# Designing a minibinder against a DUF2190 family protein

A leucine in a target loop, touched by six side chains of the starting binder, marks this site on the DUF2190 family protein of Stomatobaculum longum. The minibinder has 70 residues and meets the site with two helices and the loop between them. Every structure and binding effect described here is a computed prediction, not a measurement.

Target sequence: MTAMYEMRGEALDYKNETSADIKAGDIVTLGNKRIAVAGSDIDKNEVGAVHVTGVFAMPKKTASDVIAMGVPLFWDATGIALSGTVEAGYAAAASKAGELTVKVKLVG

Starting binder: MTEEEADEMFENYRRSLEELPPEMMRRLSMMHFGQLLAEAEKASPEERRIKERLVARMRPLLAEMLRRHQ

The two are predicted to dock like this:
Amino acid sequence: MTAMYEMRGEALDYKNETSADIKAGDIVTLGNKRIAVAGSDIDKNEVGAVHVTGVFAMPKKTASDVIAMGVPLFWDATGIALSGTVEAGYAAAASKAGELTVKVKLVG
Amino acid sequence: MTEEEADEMFENYRRSLEELPPEMMRRLSMMHFGQLLAEAEKASPEERRIKERLVARMRPLLAEMLRRHQ
Repeated sequence: MTAMYEMRGEALDYKNETSADIKAGDIVTLGNKRIAVAGSDIDKNEVGAVHVTGVFAMPKKTASDVIAMGVPLFWDATGIALSGTVEAGYAAAASKAGELTVKVKLVG
Repeated sequence: MTEEEADEMFENYRRSLEELPPEMMRRLSMMHFGQLLAEAEKASPEERRIKERLVARMRPLLAEMLRRHQ
């Protein structure tokens, strides 16, 4: 056995190594693999908490997308898409064509 | 896209705009209206007519919503 319990992992410490300040509620990427949501403002070179669990309303990249509950979702710089390489989670509820957001359940 | 689908899409747009916080409403409405314009320009002639009608309905709605939340 090489693992020991550390914490529930609902939020992680995140060091902002980007060239811009992060604002609370901003979507950040973890290693270009998945997203998290900043829990507070995180100035450049500071450490802050990011949410990796929970349900968040996020912009759809294409408002005409019809998204069924449970559908896997991806983040593409400006919005949530039905395909891509950065995992966002899955739809916590359906989002109809023309609705501007989708409720995303983070995978955590 | 059918006329019925466009009508439903309009109603969902309207409802979303009314439900969002003002800052989100302004940012997302401008982004998605621009997408709809671009889609209409690229659509087949049949679909373009429907999308242009949807654009025409959206424009005054967005103007009113943005004015209301100044």

Binder residues Tyr13, Ser16, Leu17, Leu20, Leu28 and His32 surround that leucine, Leu100. The first helix runs along target Lys96 to Leu100, while the second also reaches target Pro59 to Ala63. Each trial mutates the parent, the best design so far, and is compared with it.

1. What does Met24→His do in the binder's second helix, where methionine only grazes target Thr101? Prediction: The variant is a poorer predicted binder. His24 finds no lasting partner, although binder His32 gains packing against target Lys60. These small changes do not clearly explain the loss.

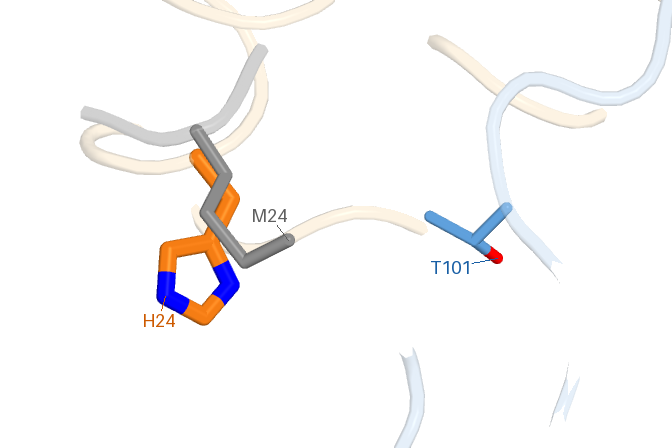
Met24→His near target Thr101, with the old side chain gray, the new one orange and target residues blue. These views use one predicted model apiece and draw its polar contacts as dashes; some don't hold up in repeat predictions, and the text doesn't count them.

2. Binder Asn12 rests against target Lys96, Gly98 and Glu99 and hydrogen-bonds to the backbone of Ala97. What follows from Asn12→Gln? Prediction: Binding is predicted to weaken greatly, and no reliable bound arrangement emerges. Glutamine keeps the amide but adds a methylene, which suggests that reach matters for this backbone bond.

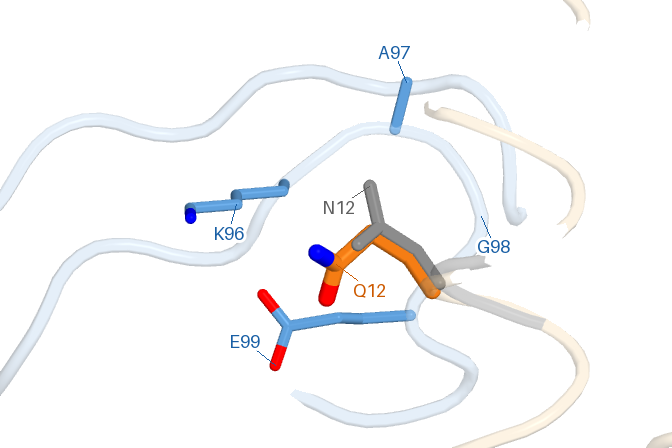
Asn12→Gln beside target Lys96, Ala97, Gly98 and Glu99.

3. How does Glu8→Phe/Leu17→Tyr fare in the first helix, where Glu8 brushes target Ala97 and Leu17 leans on target Leu100? Prediction: The modelled interface deteriorates sharply. The binder can no longer be placed with confidence. Either ring might crowd the target loop, but their effects cannot be separated.

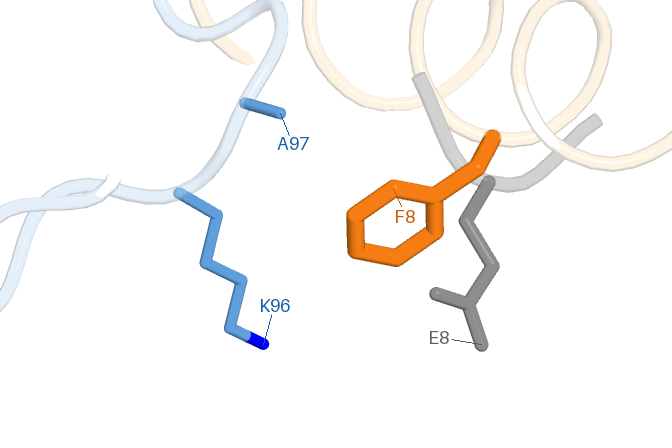
Glu8→Phe near target Lys96 and Ala97.

4. In the second helix, Leu28 lies against target Pro59 and Leu100, while Ser29 just reaches Leu100. What comes of Leu28→Arg/Ser29→Ala? Prediction: The pair is expected to hurt badly, leaving no convincing complex. Putting a charge against two nonpolar side chains is a plausible cause, though the alanine may contribute.

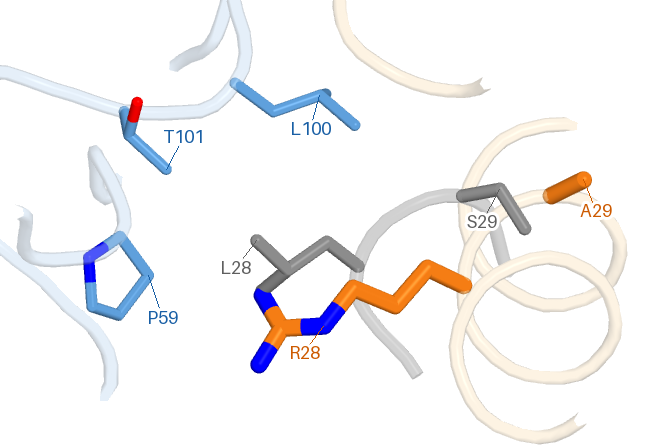
Leu28→Arg/Ser29→Ala with target Pro59, Leu100 and Thr101.

5. What about Leu28→Lys/His32→Phe? It replaces the leucine covering target Pro59 and Leu100, plus a histidine that hydrogen-bonds to the target's Lys60 backbone and touches Thr62, Ala63 and Leu100. Prediction: This design is predicted to bind far worse, and its placement is uncertain. A positive charge at binder position 28 is again a suspect, although it again arrives with another mutation.

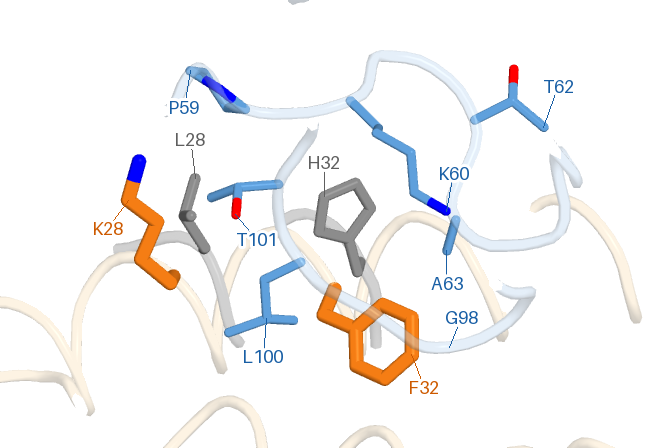
Leu28→Lys/His32→Phe among target residues including Pro59, Lys60, Ala63 and Leu100.

6. Binder Ser29 makes only glancing contact with target Leu100. Does Ser29→Thr change anything? Prediction: It is predicted to weaken binding. Threonine touches Leu100 just as lightly, so contacts offer no explanation; its branched side chain may suit the helix less well.

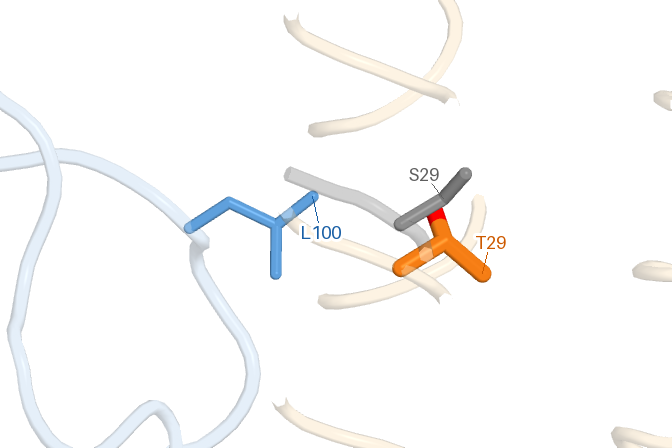
Ser29→Thr next to target Leu100.

7. Binder Asn12 bonds to the target's Ala97 backbone, while Tyr13 touches target Ala63, Gly98 and Leu100 and shares a backbone-to-backbone hydrogen bond with Gly98. What does Asn12→Lys/Tyr13→Lys do? Prediction: The result is a much poorer predicted binder with no dependable bound position. Losing both side chains' contacts could be responsible, as could placing two positive charges near target Lys96.

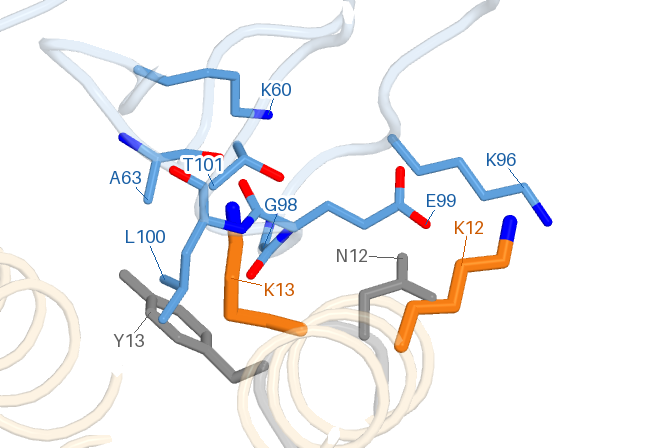
Asn12→Lys/Tyr13→Lys laid onto the parent's pose, with target residues including Ala63, Lys96, Gly98 and Leu100.

8. Binder Ser16 touches target Glu99 and Leu100 and hydrogen-bonds to the latter's backbone; binder Gln35 bonds to the backbone of target Lys61. How does Ser16→Glu/Gln35→Asn compare? Prediction: The modelled interface deteriorates. Glu16 keeps serine's contacts and adds hydrogen bonds to target Thr101, but Asn35 scarcely reaches Lys61, and binder Tyr13 loses its bond to Gly98. The shorter amide may cost more than the new bonds return.

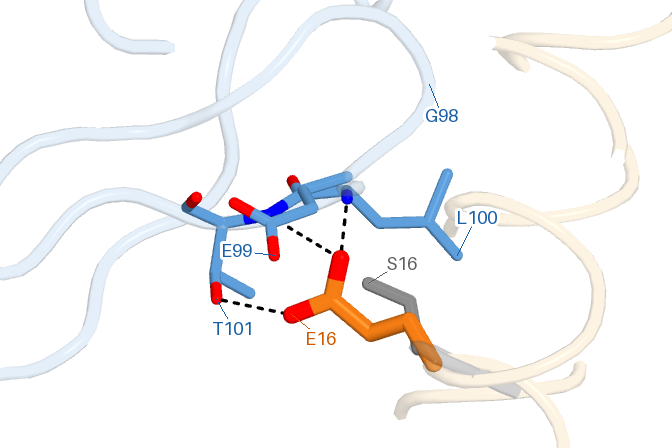
Ser16→Glu beside target Gly98, Glu99, Leu100 and Thr101.

9. What happens with Leu17→Ile/Leu20→Ser, which replaces two binder leucines lying against target Leu100? Prediction: Binding is expected to suffer greatly. Ile17 only skims Leu100, and Ser20 has no persistent contact. Binder Met25 now meets Leu100, but Met9 and His32 lose their packing against target Ala97 and Thr62, respectively. Thinner nonpolar cover around Leu100 is a likely reason.

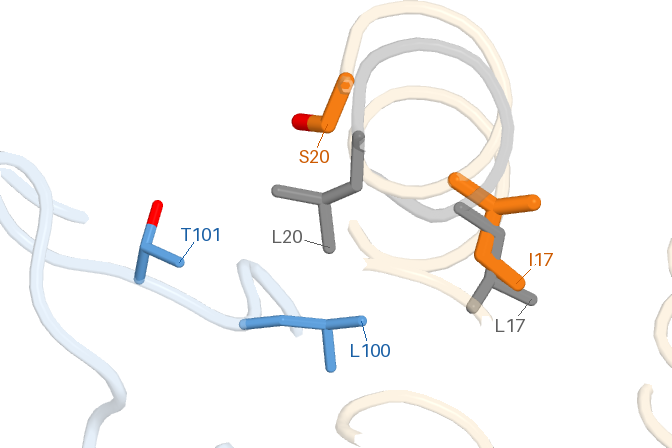
Leu17→Ile/Leu20→Ser near target Leu100 and Thr101.

10. What is the effect of Asn12→Arg, at the residue that bonds to the target's Ala97 backbone and touches Lys96, Gly98 and Glu99? Prediction: The variant is predicted to bind much worse, with no trustworthy docked structure. Charge may play a part, but neutral glutamine also fares badly, so excess length is the simpler inference.

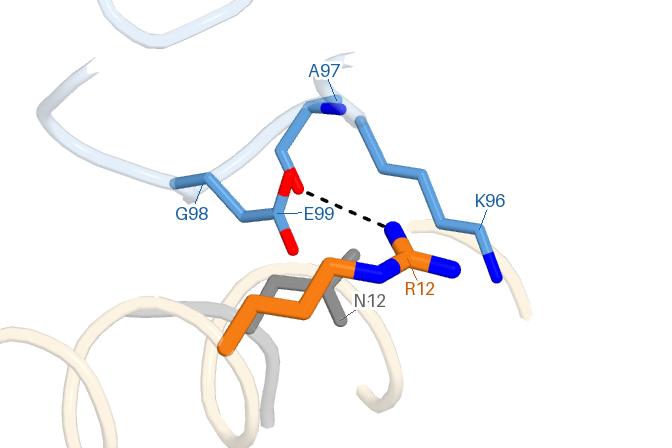
Asn12→Arg along target Lys96 to Glu99.

11. Binder Ser16 and His32 hydrogen-bond to the target backbone at Leu100 and Lys60, respectively, and both touch Leu100. Where does Ser16→Glu/His32→Ala lead? Prediction: Modelled binding is about the same, and the starting design remains the parent. Glu16 preserves serine's contacts, whereas Ala32 only brushes target Ala63 and Leu100. Binder Gln35 gains a bond to the Ala63 backbone, and Tyr13 loses its bond to target Gly98. Histidine seems dispensable, though opposing effects could cancel.

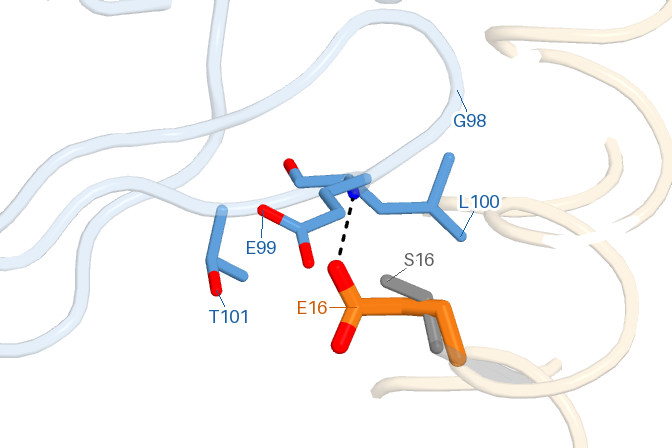
Ser16→Glu with target Gly98 to Thr101.

12. What does Tyr13→Ser do, removing a ring that lies against target Ala63, Gly98 and Leu100? Prediction: The modelled interface improves, and this variant becomes the parent. Ser13 keeps the backbone-to-backbone bond with Gly98 and adds one from its hydroxyl to that residue's backbone. Binder Gln35 gains a bond to the Ala63 backbone. Together these may outweigh what is lost: binder Met9's packing against target Ala97, and His32's contacts with target Lys60 and Thr62.

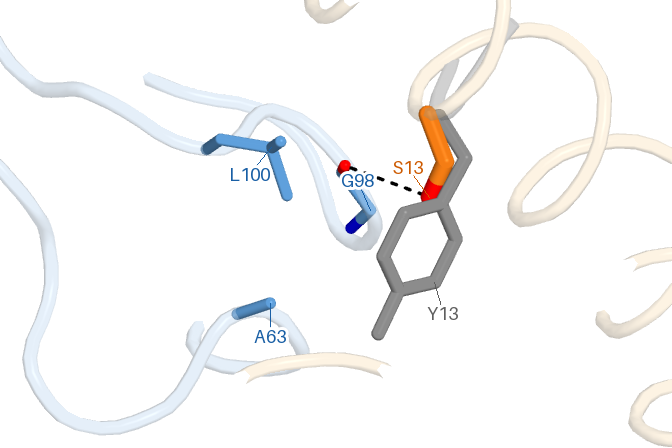
Tyr13→Ser facing target Ala63, Gly98 and Leu100.

13. In the new parent, His32 rests against target Ala63 and Leu100. How does His32→Phe fare alone? Prediction: Expected binding is essentially unchanged, so the mutation is not kept. Phe32 touches the same two residues, while binder Asn12 loses its packing against target Glu99. One ring apparently substitutes for the other, which points further toward Lys28 as the problem in trial 5.

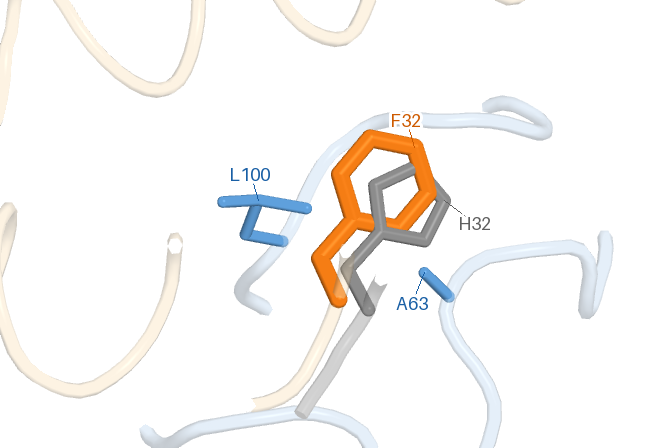
His32→Phe against target Ala63 and Leu100.

14. Leu20 reaches from the binder's loop to target Leu100. What results from Leu20→Gln? Prediction: The mutation is predicted to weaken binding severely. Gln20 gives up Leu100 and merely grazes target Thr101. Read alongside the serine in trial 9, this suggests that position 20 needs a nonpolar side chain.

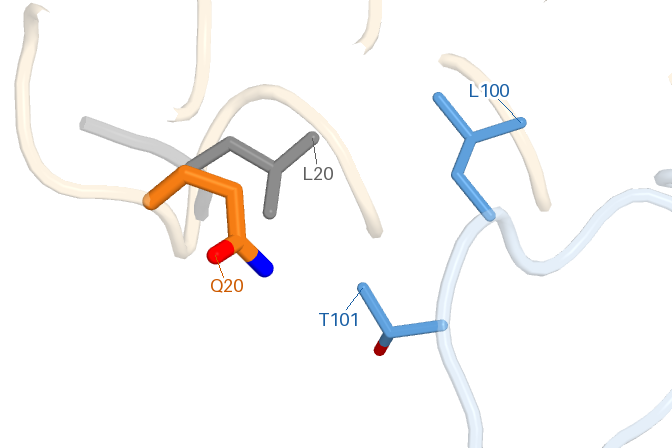
Leu20→Gln near target Leu100 and Thr101.

15. Binder Ser13 makes two hydrogen bonds to target Gly98, and His32 touches target Ala63 and Leu100. What does Ser13→Phe/His32→Phe bring? Prediction: This is a better predicted binder, and both mutations carry forward. Phe13 trades the Gly98 bonds for packing against Leu100, while Phe32 covers Ala63, Gly98 and Leu100. Binder Met9 shifts from target Gly98 to Ala97, Asn12 leaves target Glu99, and Leu17 loosens from Leu100. Since Phe32 alone changes little, Phe13 probably supplies the gain by burying nonpolar surface, perhaps in cooperation with the other ring.

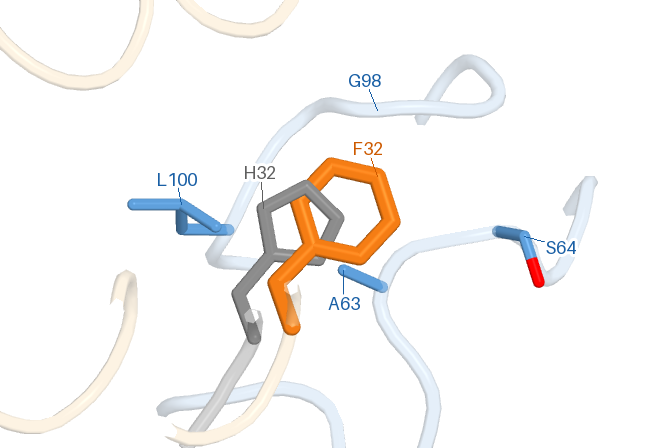
His32→Phe with target Ala63, Ser64, Gly98 and Leu100.

16. Binder Asn12 still touches target Lys96 and Gly98 and bonds to the Ala97 backbone, while Leu17 now only brushes target Leu100. How does Asn12→Gln/Leu17→Phe perform? Prediction: It is expected to hurt greatly, so the parent stays. Gln12 touches target Lys96 through Glu99 but lacks the hydrogen bond. Phe17 makes no stable contact, and binder Met9 regains target Gly98. In keeping with trial 2, the longer amide is a likely cause, though Phe17 may share responsibility.

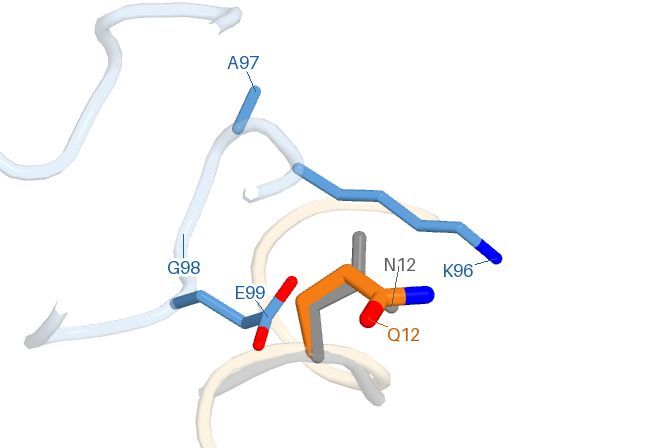
Asn12→Gln against target Lys96, Ala97, Gly98 and Glu99.

The best design comes from trial 15. It differs from the start by Tyr13→Phe/His32→Phe, is predicted to bind far better, and has a confidently modelled interface.

Final binder: MTEEEADEMFENFRRSLEELPPEMMRRLSMMFFGQLLAEAEKASPEERRIKERLVARMRPLLAEMLRRHQ

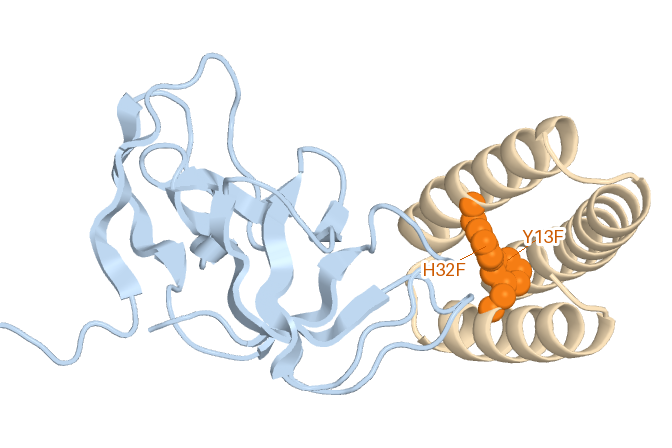
The final complex, with the target pale blue, the binder pale orange and the side chains changed by Tyr13→Phe/His32→Phe as orange spheres.

The predictions favor a nonpolar enclosure for target Leu100, built from binder Phe13, Leu20, Leu28 and Phe32, with Leu28 also covering target Pro59. Position 13 admits more than one solution: serine, bonding to target Gly98, outperforms tyrosine, and phenylalanine does better still when paired with Phe32. Position 32 appears tolerant, accepting either histidine or phenylalanine.

Around that enclosure, the predictions favor polar side chains sized to meet the target's backbone: Asn12 for Ala97, Ser16 for Leu100 and Gln35 for Lys61. Glutamate can make the same bond at position 16, with no demonstrated advantage. Binder Met9 adds packing against target Ala97, while binder Arg15 sits near target Lys96, a possible repulsion that remains untested.

The clearest things to avoid are a longer side chain at binder position 12 and a polar one at 20, with a smaller predicted penalty for threonine at 29. Paired mutations also argue, less directly, against a positive charge at 28, an aromatic ring at 17 and a shorter amide at 35.